# Fitting a minibinder to a DUF5606 domain-containing protein

How can a small helical protein cover exposed hydrophobic side chains while satisfying the charges and backbone groups around them? This site on a DUF5606 domain-containing protein poses that problem, with leucine, valine and phenylalanine on its strands and largely polar loops alongside.

Target sequence: MNLEKILAISGKPGLYVLKVQTRTGFVAESLTDGKKITVNLKSNVSLLSEISIYTYEGEKPLTEVMQRIATKENKGQAISHKEDNATLLAYFKEILPEYDEERVYPSDIKKVLNWYNTLQAKGLVTDLAPAAVEAAEEAPVAEEKPKKAPAAKKAKAKKEE

Starting binder, 63 residues: GPSYYEEYESSEEALVRFLVLLQRMKKGKKLSEEEWEEFFRLGAYLRENGMDGVEPYLEFAAQ

All structures here are computed rather than measured, as is every verdict on whether a substitution strengthens, weakens or maintains binding.

## Candidate 1

Problem: Binder Glu12, in helix 1, rests against target Leu18. What does reversing its charge with E12R do?

Solution: Predicted binding is about the same, so Glu12 stays. The arginine touches target Lys5, Leu18 and Lys19, but repulsion from the lysines may cancel the added packing.

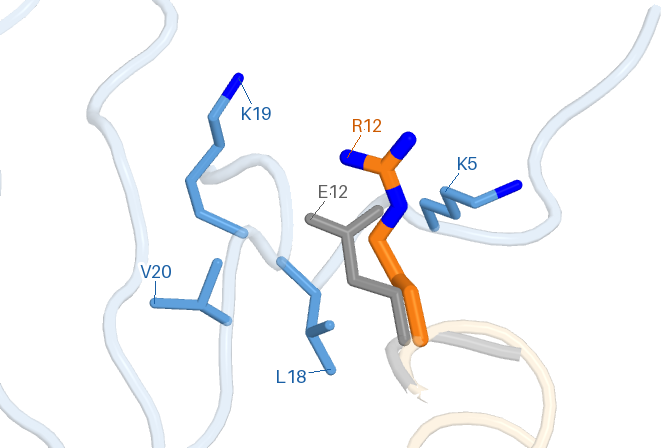
E12R near target Lys5, Leu18 and Lys19, with the old side chain gray, the new one orange and target residues blue. In every panel, a dashed line is a polar contact in that particular model; the discussion ignores those that don't recur across predictions.

## Candidate 2

Problem: Binder loop residue Met51 lies against target Gln21, Gly25 and Leu41, while binder Asp52 touches target Arg23 and hydrogen-bonds with it, backbone to backbone. How do M51R and D52E fare together?

Solution: Computed binding drops sharply, and the pair is discarded. No reliable pose emerges. A charge may suit methionine's niche poorly, though neither substitution is tested alone.

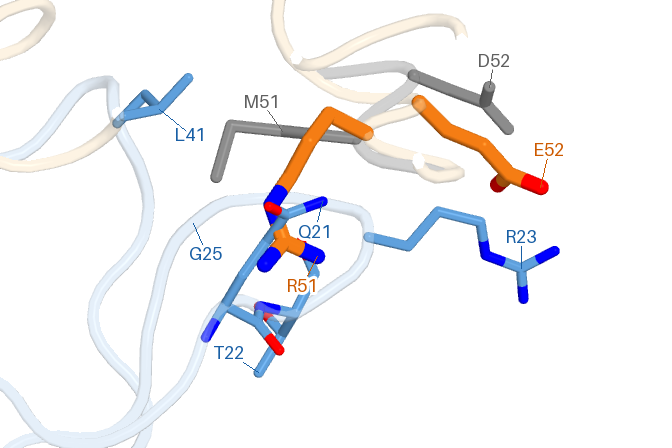
M51R and D52E, overlaid on the earlier pose, near target Gln21, Arg23 and Leu41.

## Candidate 3

Problem: Binder Lys26, in helix 1, hydrogen-bonds to the target backbone at Leu41, Lys42 and Ser43. What follows from K26R?

Solution: Predicted affinity hardly moves, and lysine stays. Arginine still bonds to target Leu41 and Ser43, suggesting that either long, positive donor can serve.

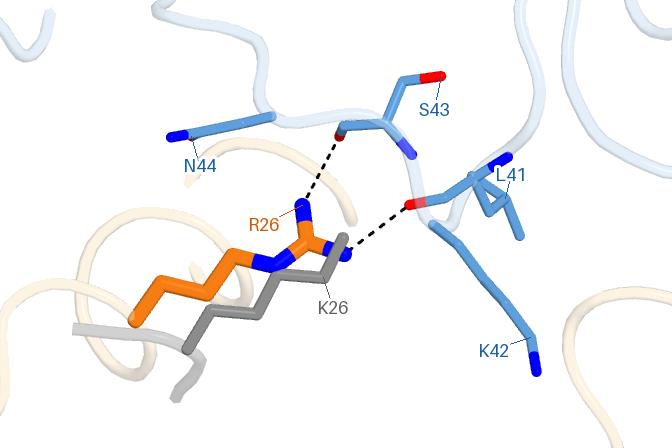
K26R beside target Leu41, Lys42 and Ser43.

## Candidate 4

Problem: In binder helix 1, Val16 touches target Lys5, while Gln23 touches target Val45 and hydrogen-bonds to its backbone. What happens with V16R and Q23L?

Solution: Predicted binding is stronger, making this the best design so far. Arg16 forms a salt bridge with target Glu4 and contacts target Leu18; Leu23 gives up the hydrogen bond and nestles against target Val45 and Leu47. Charge pairing and hydrophobic burial could both contribute, but their shares cannot be separated.

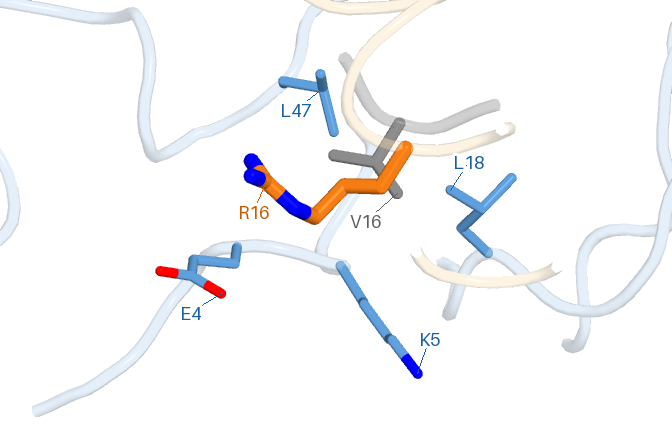
V16R among target Glu4, Lys5, Leu18 and Leu47.

## Candidate 5

Problem: Binder Lys27, in helix 1, only grazes target Glu50. Does K27R change anything?

Solution: Computed binding holds level, so the substitution is left behind. Arg27 does form a salt bridge with target Glu50, perhaps repaying only the cost of displacing water.

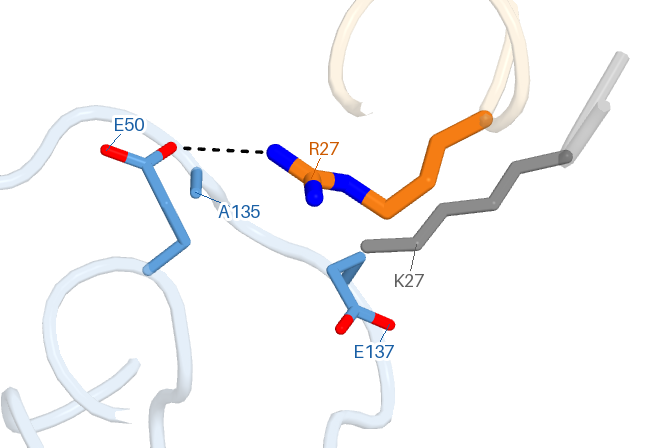
K27R with target Glu50, Ala135 and Glu137.

## Candidate 6

Problem: The backbone of binder Leu46, in helix 2, hydrogen-bonds to target Gln21. What is the effect of L46V?

Solution: Predicted affinity is much lower, and leucine stays. That bond survives, but others disappear, including the one between binder Gly53 and target Arg23. Shorter, beta-branched valine may disturb the helix and shift the neighbouring loop.

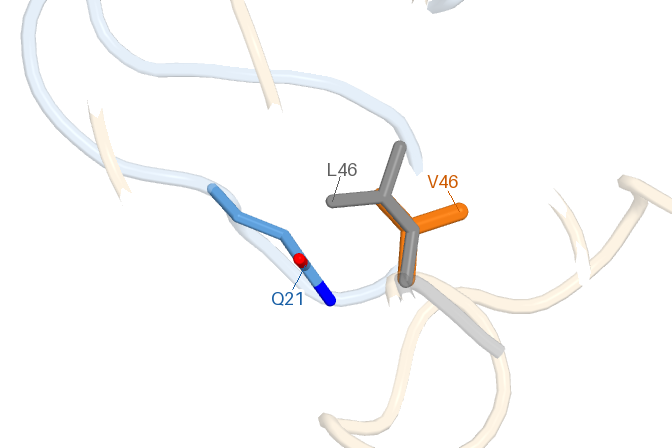
L46V near target Gln21, with the old binder overlaid on the new pose.

## Candidate 7

Problem: Binder Val20, in helix 1, contacts target Glu50. How does the longer side chain of V20M fare?

Solution: There is little change in predicted binding, so valine remains. Methionine also reaches target Leu47, suggesting that there is room here but little reward for filling it.

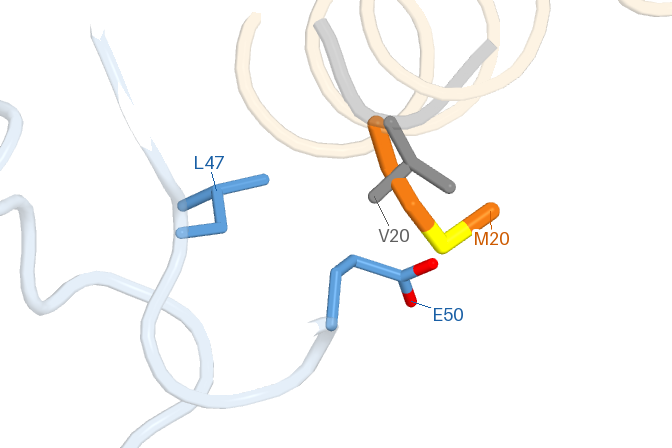
V20M beside target Leu47 and Glu50.

## Candidate 8

Problem: Binder Met51 sits against target Gln21, Gly25 and Leu41, and binder Val54, in helix 3, just brushes that leucine. What do M51A and V54Q do?

Solution: Predicted binding is far weaker, and neither is kept. With no dependable pose, the cause is uncertain: alanine may leave a hollow, or glutamine may upset the binder's own packing.

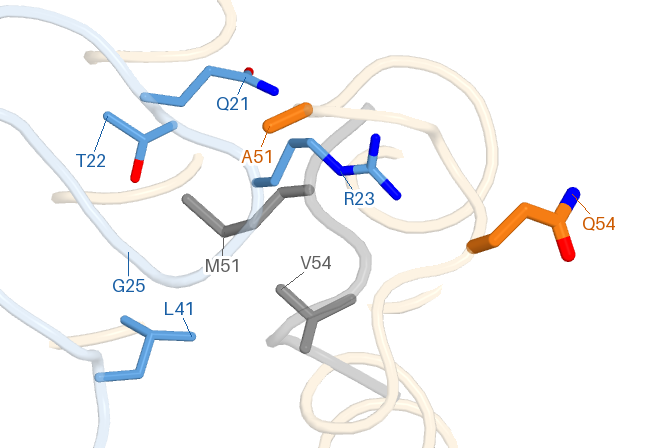
M51A and V54Q, overlaid on the earlier pose, near target Gln21, Gly25 and Leu41.

## Candidate 9

Problem: Binder loop residue Gly50 skims target Gln21, Thr22 and Arg23, while binder Val54 scarcely meets target Leu41. What comes of G50Q with V54I?

Solution: Computed binding goes down steeply, and both are dropped. The binder cannot be placed reliably. Its loop may need glycine's backbone freedom, although isoleucine could also be responsible.

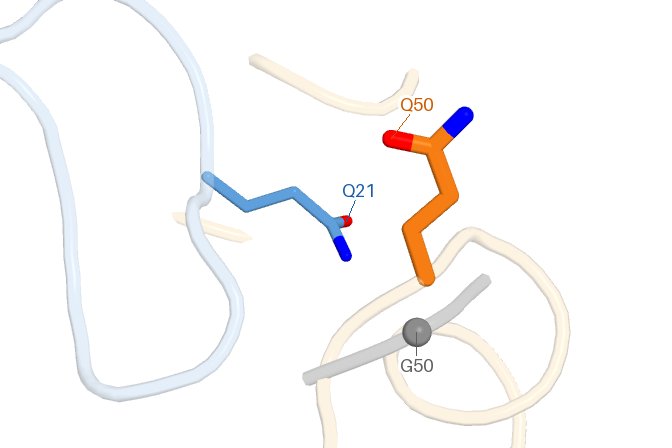
G50Q, overlaid on the earlier pose, near target Gln21.

## Candidate 10

Problem: Binder Gly53, in helix 3, shares a backbone hydrogen bond with target Arg23. How does G53P affect the design?

Solution: It lowers predicted affinity greatly and is rejected. The bond vanishes, and proline only grazes target Leu41. Proline lacks a backbone NH, which plausibly explains the loss.

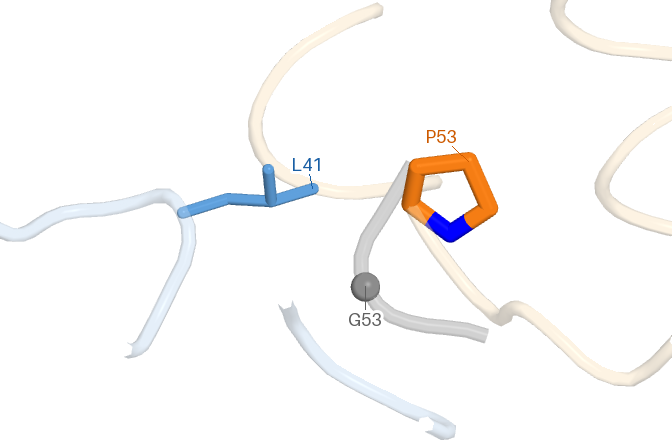
G53P near target Leu41, with the old binder overlaid on the new pose.

## Candidate 11

Problem: Binder Arg16 pairs with target Glu4 and touches target Leu18. What does the aromatic ring of R16Y bring?

Solution: Predicted binding is comparable, and arginine stays. Tyrosine lies against target Glu4, Lys5, Leu18 and Leu47 and hydrogen-bonds to target Ser49, which may compensate for the missing salt bridge.

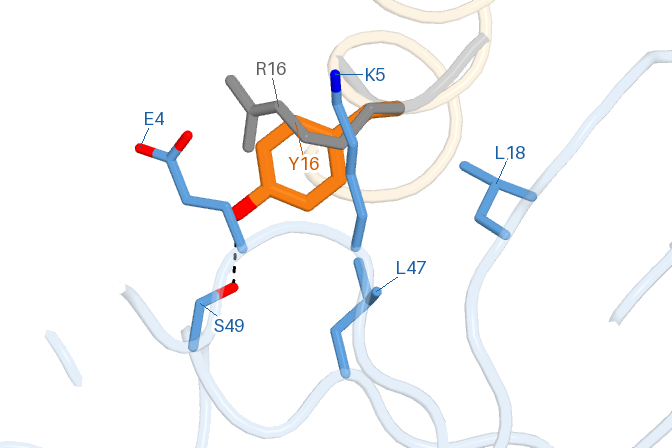
R16Y among target Glu4, Lys5, Leu18, Leu47 and Ser49, with the old binder overlaid on the new pose.

## Candidate 12

Problem: Binder Leu46 bonds through its backbone to target Gln21, and binder Gly50 skims the same target loop. What results from L46F and G50I?

Solution: Much weaker predicted binding rules the pair out. Phe46 touches target Gln21 without the hydrogen bond, Ile50 makes little contact, and binder Gly53 loses its bond to target Arg23. Bulk at either position may distort the binder's turn.

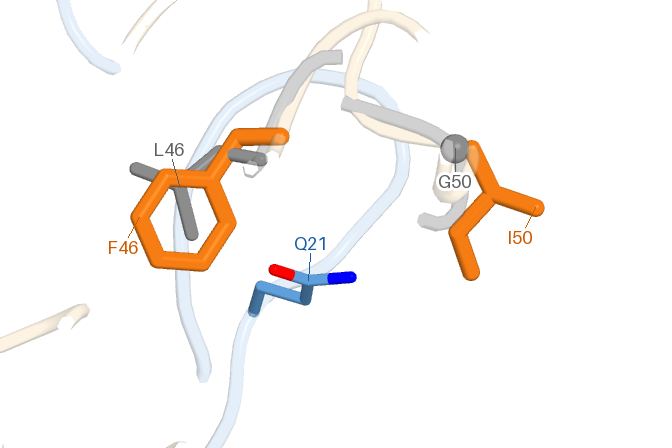
L46F and G50I near target Gln21, with the old binder overlaid on the new pose.

## Candidate 13

Problem: Binder Gly53 meets target Arg23 through a backbone hydrogen bond. What happens when G53A adds a methyl group?

Solution: Computed binding goes up, and this becomes the best design so far. Ala53 preserves the bond and adds contact with target Thr24 and Leu41. The methyl probably fills a small space and may also steady helix 3.

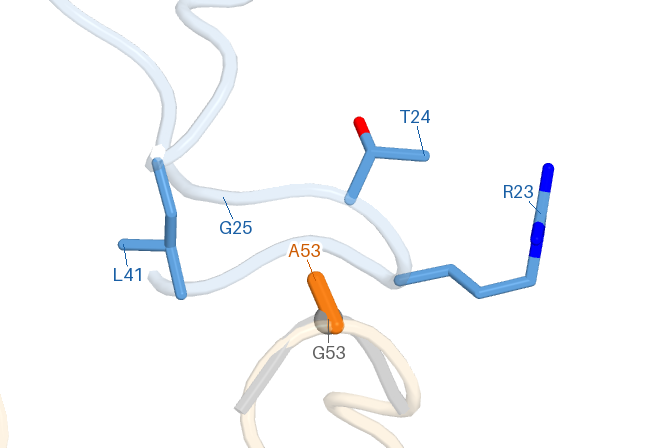
G53A beside target Arg23, Thr24 and Leu41.

## Candidate 14

Problem: Binder Lys26 now hydrogen-bonds to the backbone of target Leu41. How does the small polar side chain of K26S compare?

Solution: Predicted affinity is far lower, so lysine stays. Serine makes no lasting target contact, probably because it cannot span a gap that lysine and arginine both bridge.

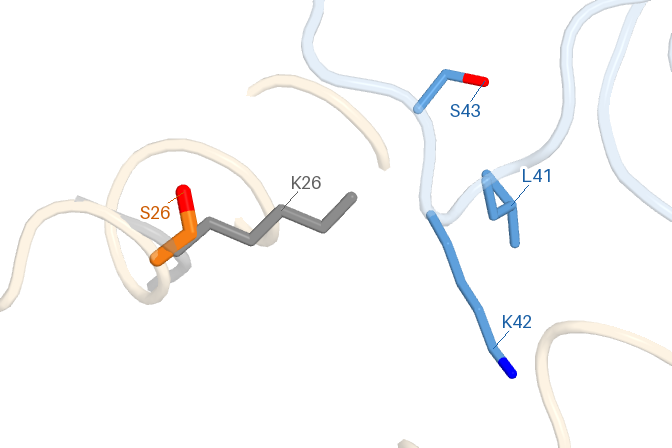
K26S with target Leu41, Lys42 and Ser43.

## Candidate 15

Problem: In binder helix 1, Leu19 covers target Leu18 and Phe26, while Lys26 bonds to target Leu41. What do L19Q and K26H do together?

Solution: Computed binding falls a long way, and neither is adopted. No trustworthy pose remains. Glutamine may suit the hydrophobic patch poorly, histidine may lack reach, or both.

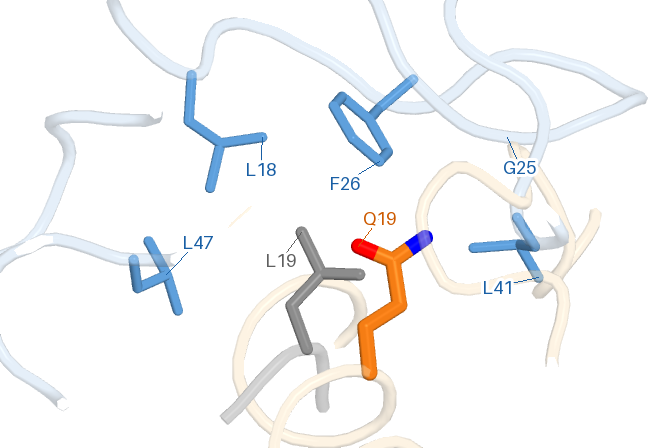
L19Q, overlaid on the earlier pose, near target Leu18, Phe26 and Leu47.

## Candidate 16

Problem: Binder Gly50 lightly meets target Gln21 through Arg23, and binder Asp52 touches that arginine and bonds to its backbone. How do G50I and D52E fare?

Solution: Predicted binding is much weaker, and the pair is set aside. The pose is too uncertain for contacts to explain why, though strain in the binder's turn is plausible.

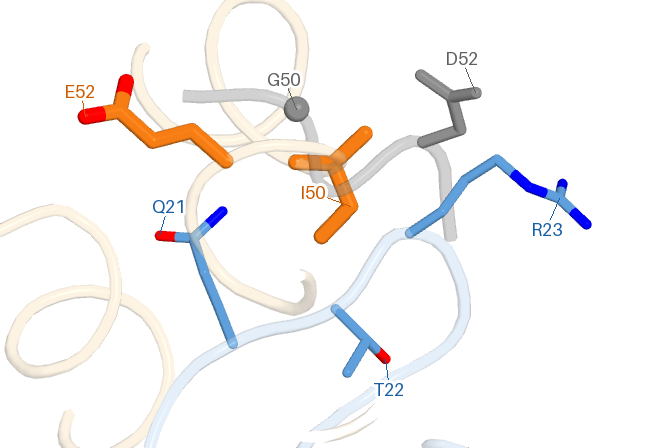
G50I and D52E, overlaid on the earlier pose, near target Gln21, Thr22 and Arg23.

## Candidate 17

Problem: The backbone of binder Asn49, in helix 2, bonds to target Gln21, while binder Ala53 meets target Arg23, Thr24 and Leu41. What follows from N49Y and A53F?

Solution: Predicted affinity drops heavily, so neither is retained. No convincing pose is found. Phenylalanine may overfill the space that suits alanine, but tyrosine's part is unresolved.

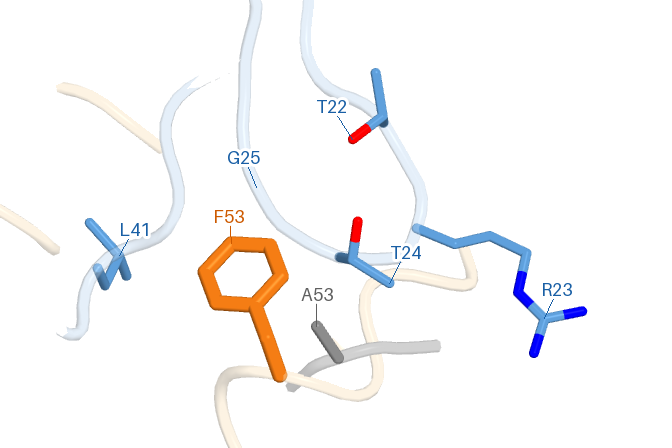
A53F near target Arg23, Thr24 and Leu41.

## Candidate 18

Problem: Binder Leu15, in helix 1, contacts target Leu18, Val20, Gln21 and Phe26, and binder Leu46 bonds to that glutamine. What is the effect of L15F with L46V?

Solution: Computed binding goes down, and both are declined. Phe15 misses target Val20, and although Val46 keeps its backbone bond to target Gln21, binder Asn49 loses its own. L46V was harmful alone in an earlier design, so phenylalanine need not be the cause.

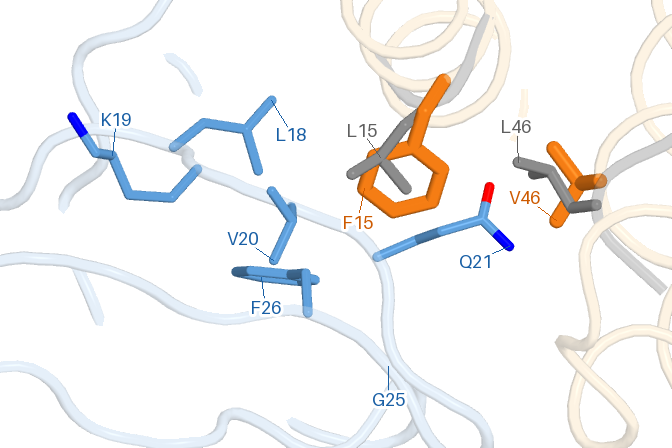
L15F and L46V near target Leu18, Val20, Gln21 and Phe26.

## What does this target want from a binder?

The best design overall carries V16R, Q23L and G53A. Its predicted binding is far stronger than the starting binder's, and its interface is modelled with confidence.

Final binder: GPSYYEEYESSEEALRRFLVLLLRMKKGKKLSEEEWEEFFRLGAYLRENGMDAVEPYLEFAAQ

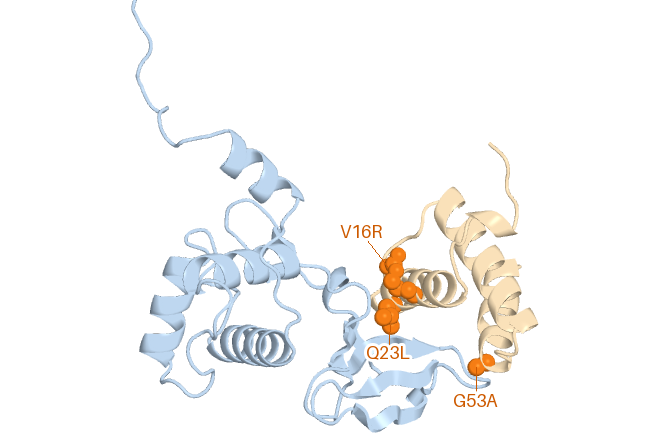
The final complex, with the target pale blue, the binder pale orange and the V16R, Q23L and G53A side chains as orange spheres.

The predictions favor a hydrophobic face on helix 1, where binder Leu15, Leu19 and Leu23 cover target Leu18, Val20, Phe26, Val45 and Leu47. Long side chains work its edges. Binder position 16 accepts arginine or tyrosine, binder Arg24 pairs with target Glu50, and binder position 26 needs a donor such as lysine or arginine that reaches the backbone of target Leu41.

They also favor a compact turn between helices 2 and 3. The backbones of binder Leu46 and Asn49 bond to target Gln21, and those of binder Asp52 and Ala53 to target Arg23. Binder Met51, Ala53 and Tyr57 gather around target Leu41, with alanine preferred over glycine at 53.

The clearest things to avoid in the binder are serine at 26, valine at 46 and proline at 53. Replacing Leu19, Gly50 or Met51, or putting a large ring at 53, also accompanies much weaker predicted binding, though only paired substitutions test these. Extra contacts from positions 12, 20 and 27 bring no clear predicted gain.